# Tuning a minibinder against methylated-DNA–protein-cysteine methyltransferase

Target, methylated-DNA–protein-cysteine methyltransferase: MKNAFCYETMIGKIVIIENGTAITHAYLGEDIPNGVDIIETSLLKQAKNELIEYLDGKRKKFNISLEPNGTEFQQKVWNSLKEIPYGKTYSYKDIAENIGNVKACRAVGMANNKNPIMIFIPCHRVIGSNGKLVGYAGGLDMKEKLLQIEKQNIDKLS

Starting binder, 63 residues: QMTVDELENLMYQKAPGYKKKMRFFKKQFRELRKIKDPEEKQLFFDEVQEYLYEFIKELEENQ

A model of the two together, with the target as the first chain:
Amino acid sequence: MKNAFCYETMIGKIVIIENGTAITHAYLGEDIPNGVDIIETSLLKQAKNELIEYLDGKRKKFNISLEPNGTEFQQKVWNSLKEIPYGKTYSYKDIAENIGNVKACRAVGMANNKNPIMIFIPCHRVIGSNGKLVGYAGGLDMKEKLLQIEKQNIDKLS
Amino acid sequence: QMTVDELENLMYQKAPGYKKKMRFFKKQFRELRKIKDPEEKQLFFDEVQEYLYEFIKELEENQ
């Protein structure tokens, strides 16, 4: 049983989907898949409120439960992403090393791009090893905006 | 197991006309063909294949 709602935010429309106990998706746009009910549940309201607080620079950690669907490899990558501190960035190579396979850098890049729960799983905090922004599901402009929010607010009390 | 050529052919069979997605995948296929190390190549291949299968599944579910 999945429920979704589309929210207007300062970064555009975002669809959030939950499965009754956890958030499974968060992405830019308004496209809601077939077979998902359009119902603003209390879990979706919590996720939206935490997202808005993050975008306003007032939240550094999310309390909402997340349950992304993916392969065992993808899960390892996404779990490693969640360990990147607010306001910091890691390289794709750093993530490959963290999950125990230095040969997986390009595969990590694919898994990072496939992240189903944007912002809540901080794929925007991964950059190329030369410090340059590399691919992001929401676009490089969005990645830069999210990093700027974090940079401007890293020293503020939350 | 499919080769990179066979995987690219699957994209053309199942997702013709999706120019942005096809351009994205073609870049990945080019990168795959450059990799010499078998383990590195296999790890990347598996993730490209999973991404393509998921895209194809989405197309079929929305038709």

The target's site centres on helical residues Arg106, Ala107, Met110, Asn113 and Lys114, with Phe73 and Gln74 alongside and loop residues Thr71, Lys103 and Ala104 nearby. The binder meets it with its second and third helices and the loop between them.

Every structure and outcome here comes from computer prediction, with no laboratory measurement. Each trial modifies the incumbent, the best design so far, and is judged against it.

## Trial 1

Q: Where does E54D stand relative to the incumbent in predicted binding?

A: Ahead, and it is carried forward. In the binder's third helix, Glu54 rests against the target's Lys114. The shorter Asp keeps that contact and adds a salt bridge, though the bridge need not be the reason for the gain.

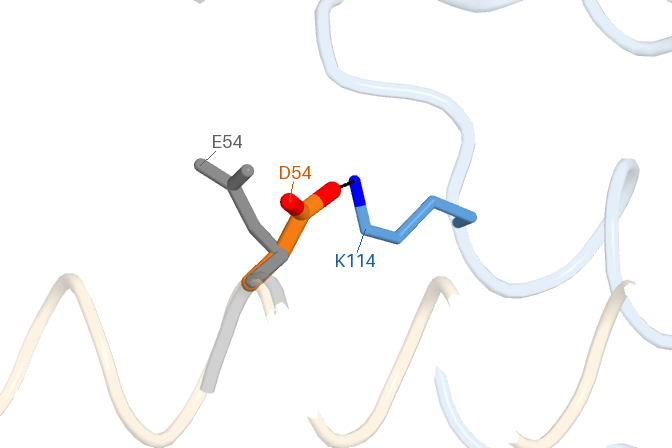
E54D beside the target's Lys114, with the old side chain gray, the new one orange and target residues blue. Only one of the repeated predictions is pictured each time, with dashes for its possible hydrogen bonds; a bond that most other predictions lack is treated as absent in the text.

## Trial 2

Q: Is the predicted effect of E40D with E50I on affinity positive, negative or null?

A: Strongly negative. In the incumbent's third helix, Glu40 pairs with the target's Arg106 and Glu50 touches its Thr71. The variant cannot be placed reliably, so neither mutation can be singled out.

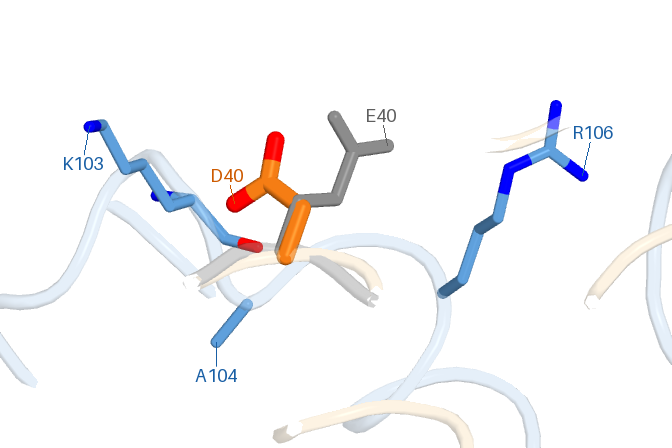
E40D, overlaid on the earlier design's pose, with the target's Lys103, Ala104 and Arg106.

## Trial 3

Q: Is the variant with I35V and E50N predicted to bind more tightly?

A: Yes, and both mutations are kept. In the binder's loop, Val35 touches the target's Arg106 as Ile did. Asn50 trades contact with the target's Thr71 for a hydrogen bond to Gln74. An amide suits that polar partner, but the credit belongs to the pair.

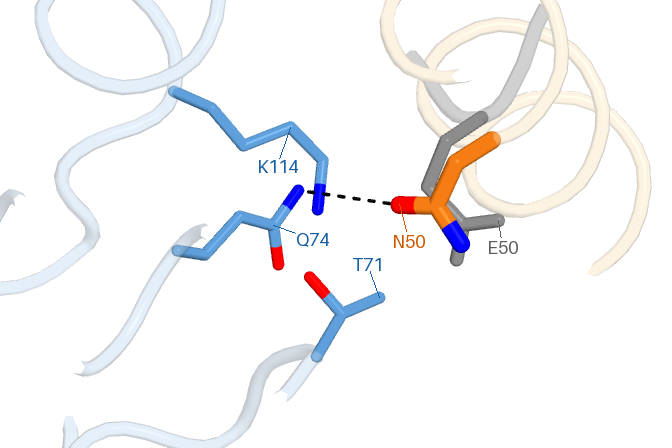
E50N with the target's Thr71, Gln74 and Lys114.

## Trial 4

Q: Would F44I with V48I likely compromise the binder's modelled hold?

A: Yes, severely. The incumbent's Phe44 lies against the target's Arg106 and Met110, and Val48, one turn along, also meets Met110. Two isoleucines reshape this hydrophobic patch, and no dependable pose emerges.

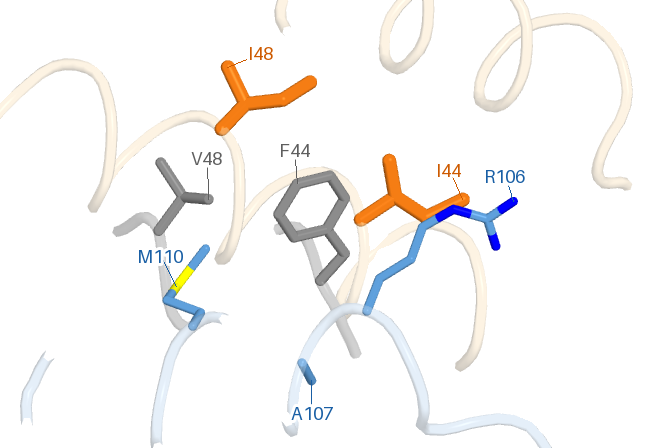
F44I and V48I with the target's Arg106, Ala107 and Met110.

## Trial 5

Q: Does E40D alone make a predicted stronger binder, a weaker one, or no change?

A: A weaker one. The binder's Asp40 still forms a salt bridge with the target's Arg106, but its neighbour Glu39 loses the bridge to Lys103. Shortening one acid may disturb how the others meet the target's positive charges.

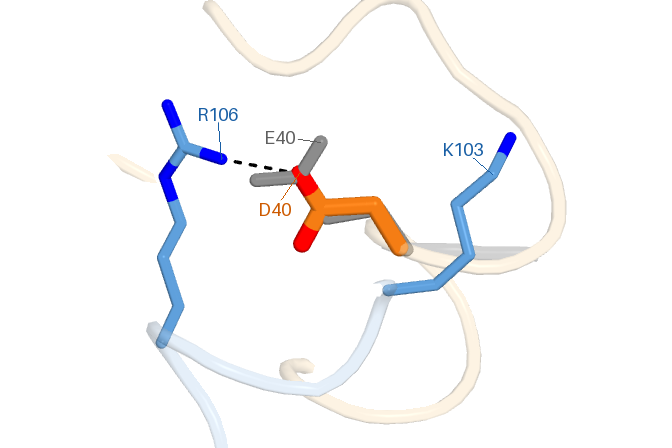
E40D with the target's Lys103 and Arg106.

## Trial 6

Q: Does L43W with E47F give tighter predicted binding?

A: No, far looser. The binder's Leu43 sits on the target's Lys103 and Ala104, while Glu47 lies against Phe73, Ala107 and Met110. Two large rings may crowd this close fit, but the model finds no trustworthy pose to check.

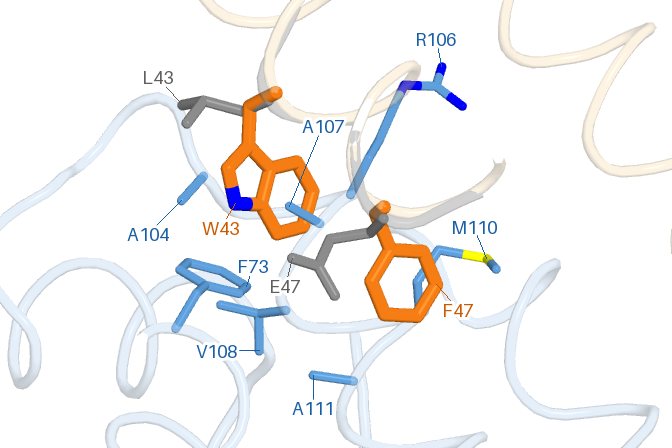
L43W and E47F, overlaid on the earlier pose, near target residues including Phe73, Ala104, Ala107 and Met110.

## Trial 7

Q: Where does V35E with L43S stand in predicted binding?

A: Far behind. The binder's Glu35 gains a salt bridge to the target's Arg106, and Ser43 hydrogen-bonds to the backbone of Lys103. Meanwhile binder Glu39 and Glu40 lose their salt bridges, Glu40 turns to the target's backbone, and Asn50 releases Gln74. The new polar contacts apparently cannot repay this rearrangement and the loss of two hydrophobic side chains.

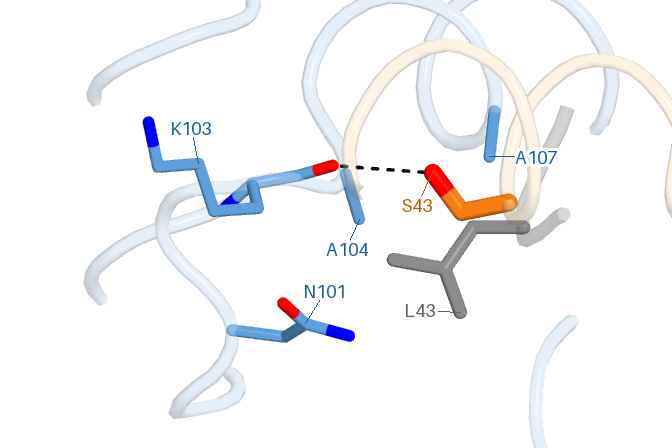
L43S with the target's Asn101, Lys103, Ala104 and Ala107.

## Trial 8

Q: What is the predicted effect of N50Y with D54N on affinity?

A: Strongly negative. The binder's Tyr50 lies on the target's Thr71 and Gln74 without the former hydrogen bond, and neutral Asn54 lets go of Lys114. Binder Tyr51 switches its hydrogen bond from Asn113 to Gln74, and binder Lys21 comes near the like-charged Lys114. Either mutation could drive this shift.

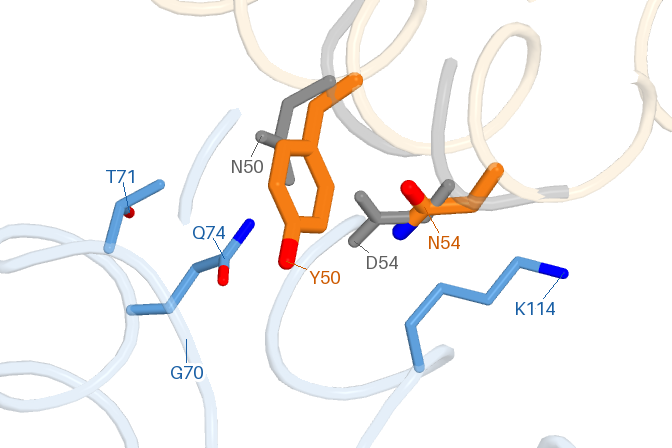
N50Y and D54N with the target's Gly70, Thr71, Gln74 and Lys114.

## Trial 9

Q: Is the Y51F variant predicted to bind more tightly?

A: No, more weakly. The binder's ring still rests on the target's Met110, Asn113 and Lys114, but without a hydroxyl it cannot hydrogen-bond to Asn113. Binder Asn50 also loses its bond to Gln74. The hydroxyl probably helps position this part of the third helix.

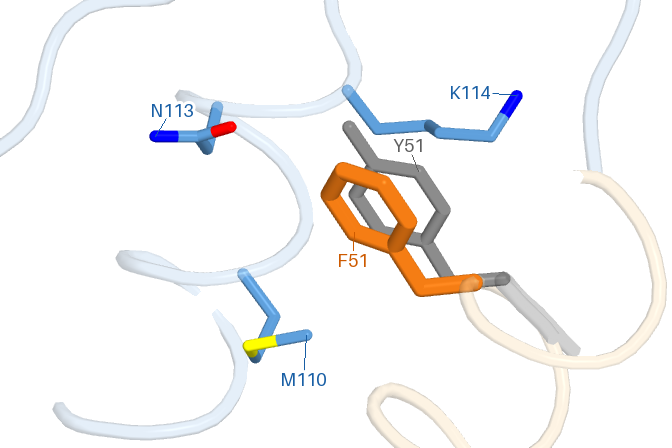
Y51F with the target's Met110, Asn113 and Lys114.

## Trial 10

Q: Would V48I alone likely compromise the modelled hold?

A: Unlikely; it stays about the same, and so does the incumbent. The binder's Ile48 meets the target's Met110 as Val did, and the Asn50 bond to Gln74 lapses without evident cost. Trial 4's setback therefore points to F44I or to the combination.

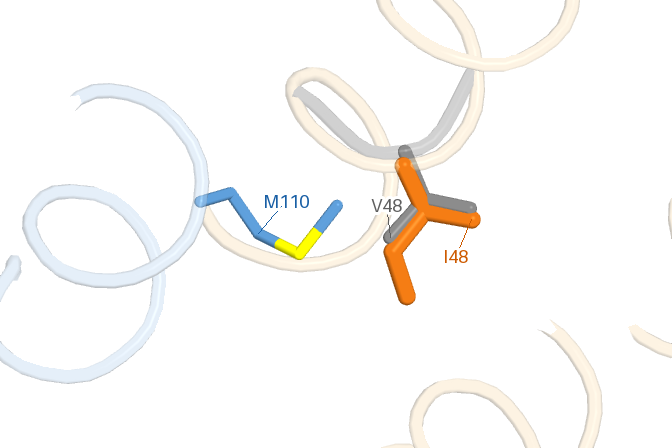
V48I with the target's Met110.

## Trial 11

Q: Is D37E with E39S predicted to be stronger, weaker or unchanged?

A: Weaker. The binder's Asp37, in the loop, and Glu39, early in the third helix, both form salt bridges with the target's Lys103. Glu37 only grazes it here, while Ser39 and Leu43 lose contact. Leaving the lysine without these acidic partners plausibly explains the drop.

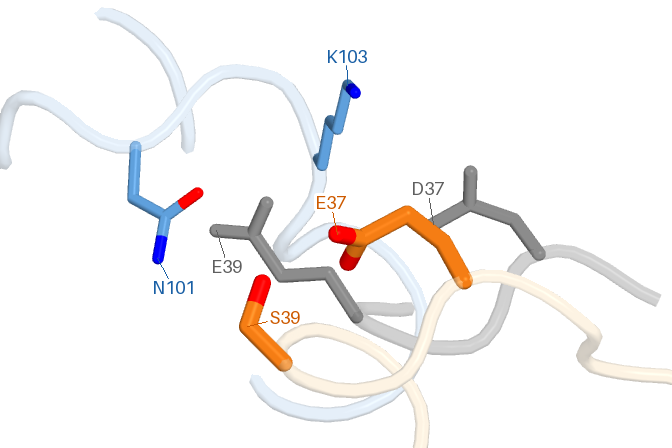
D37E and E39S with the target's Asn101 and Lys103.

## Trial 12

Q: Does N9D give tighter predicted binding?

A: No, about the same, and it is not kept. Position 9 lies in the binder's first helix, where neither Asn nor Asp makes lasting contact with the target.

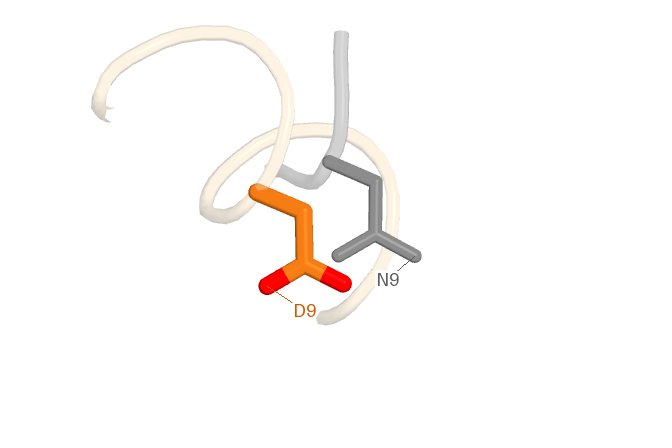
N9D, with no target residue near enough to draw.

## Trial 13

Q: Where does E39S with E47H stand in predicted binding?

A: Far behind, with no reliable pose. One mutation removes an acid facing the target's Lys103. The other puts a ring where binder Glu47 fits against Phe73, Ala107 and Met110. Their separate costs are unknown.

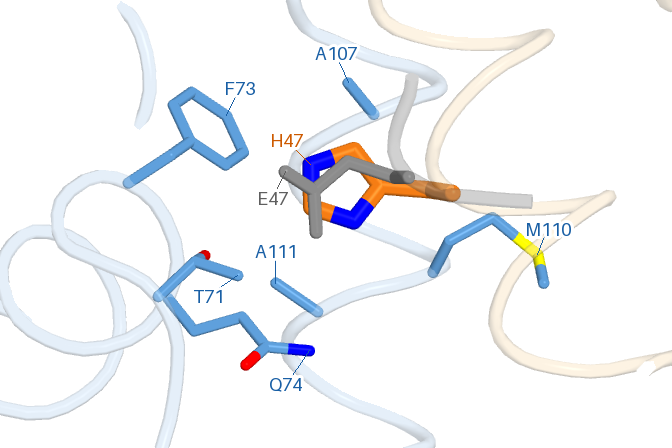
E47H among target residues including Phe73, Gln74, Ala107 and Met110.

## Trial 14

Q: Is the predicted effect of L43M with N50D positive, negative or null?

A: Essentially null, so neither is kept. The binder's Met43, flexible and hydrophobic, retains the target's Lys103 and Ala104 and reaches Asn101. Asp50 keeps the hydrogen bond to Gln74 and adds a salt bridge to Lys114. These extra contacts bring no clear gain.

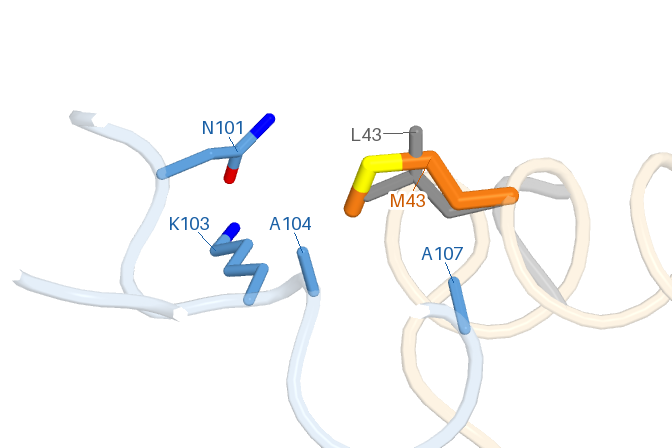
L43M with the target's Asn101, Lys103, Ala104 and Ala107.

## Trial 15

Q: Is the E61Q variant predicted to bind more tightly?

A: No, it is essentially unchanged and is set aside. Near the binder's C-terminus, Glu61 brushes the target's Asn34. Gln61 hydrogen-bonds to it through its own backbone, which suggests the side chain matters little.

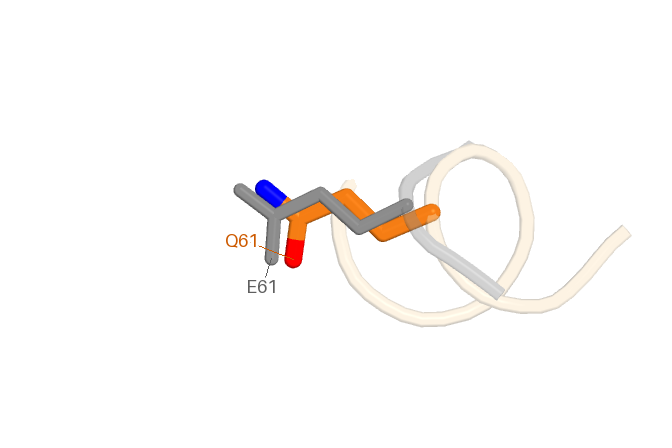
E61Q, with no target residue close enough to show.

## Trial 16

Q: Would F44Q likely compromise the modelled hold?

A: Yes, severely, and the model settles on no convincing pose. The binder's Phe44 offers a broad nonpolar face to the target's Arg106 and Met110, which polar Gln probably cannot replace. Isolating this position also makes F44I the likelier cause in trial 4.

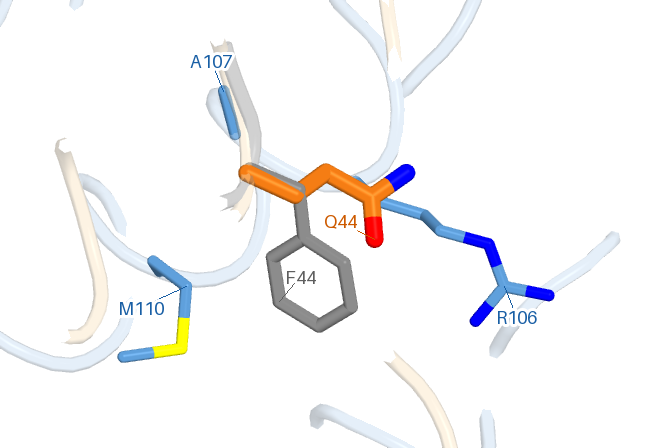
F44Q, overlaid on the earlier pose, with the target's Arg106, Ala107 and Met110.

## Trial 17

Q: Is D37E with E47R predicted to be stronger, weaker or unchanged?

A: Much weaker, with no dependable pose. Glu37 lengthens a binder acid facing the target's Lys103. Arg47 brings bulk and positive charge to the snug spot over Ala107 and Met110, which may suit this already basic surface poorly.

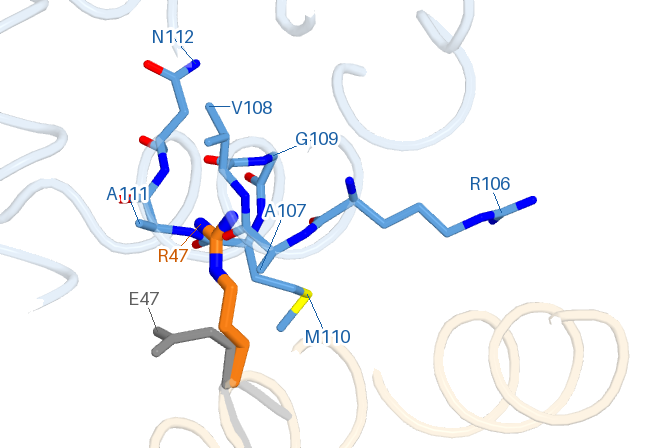
E47R, overlaid on the earlier pose, near target residues including Arg106, Ala107, Met110 and Ala111.

## Trial 18

Q: Does D37E with D54S give tighter predicted binding?

A: No, about the same, and neither is kept. The binder's Glu37 holds the salt bridge to the target's Lys103 this time, shifting suspicion toward E39S in trial 11 and E47R in trial 17. Ser54 scarcely reaches Lys114, so that salt bridge appears dispensable here.

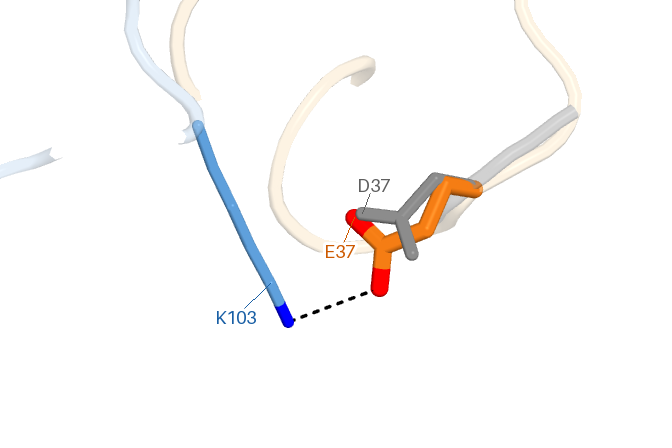
D37E with the target's Lys103.

## Trial 19

Q: Where does K27A with L59I stand in predicted binding?

A: Ahead, and both are kept. Lys27, in the binder's second helix, grazes the target's Lys132 and Leu133, whereas Ala27 stays clear. Position 59 makes no steady target contact as Leu or Ile, and binder Glu40 gains contact with Lys103. Removing a positive charge near Lys132 may help, but the contacts do not settle the cause.

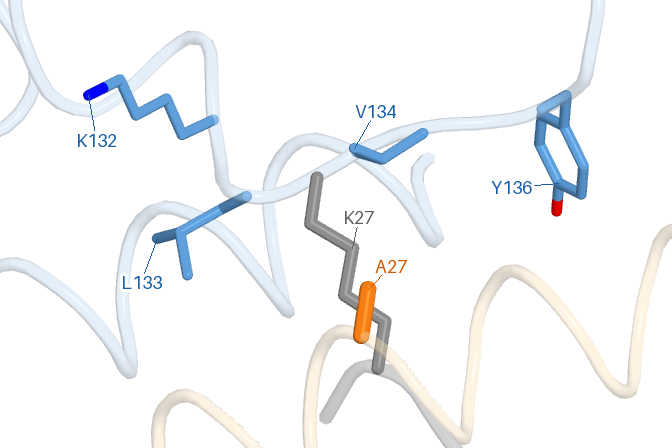
K27A with the target's Lys132, Leu133, Val134 and Tyr136.

## What this target wants

The best design comes from trial 19 and carries K27A, I35V, E50N, E54D and L59I. It has a confidently modelled interface and far better predicted binding than the start.

Final binder: QMTVDELENLMYQKAPGYKKKMRFFKAQFRELRKVKDPEEKQLFFDEVQNYLYDFIKEIEENQ

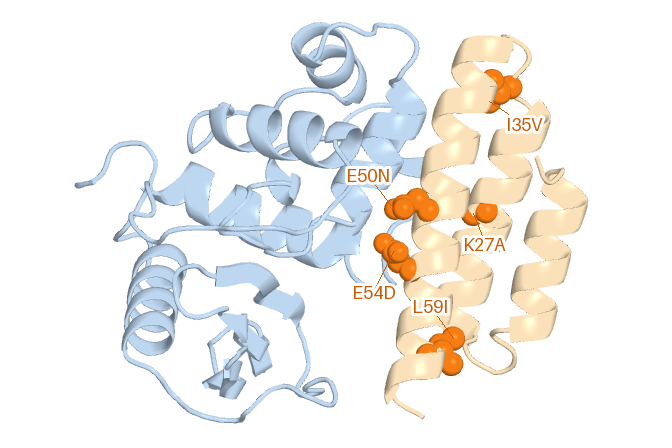
The final complex, with the target pale blue, the binder pale orange and side chains that differ from the start as orange spheres.

The predictions favor hydrophobic cover for the target's Met110: binder Phe44, with Val or Ile at 48 and the untested Phe24 nearby. Binder Tyr51 does better with its hydroxyl, which reaches Asn113. Glu47 looks best left alone, since every variant with Phe, His or Arg there fares far worse, though each carries a second mutation.

Around the target's Lys103 and Arg106, the predictions favor acids: binder Asp or Glu at 37, Glu39, and Glu rather than Asp at 40, alongside the untested Glu31. Position 43 suits Leu or Met, while variants with Trp or Ser do poorly. Small polar residues suit the edge, with Asn or Asp at 50 facing Gln74, and Asp at 54 beside Lys114, where Ser also seems tolerated.

The predictions argue against replacing Phe44, crowding the binder's third helix, or stripping the acids from around the target's Lys103. An added salt bridge alone is no promise of tighter predicted binding.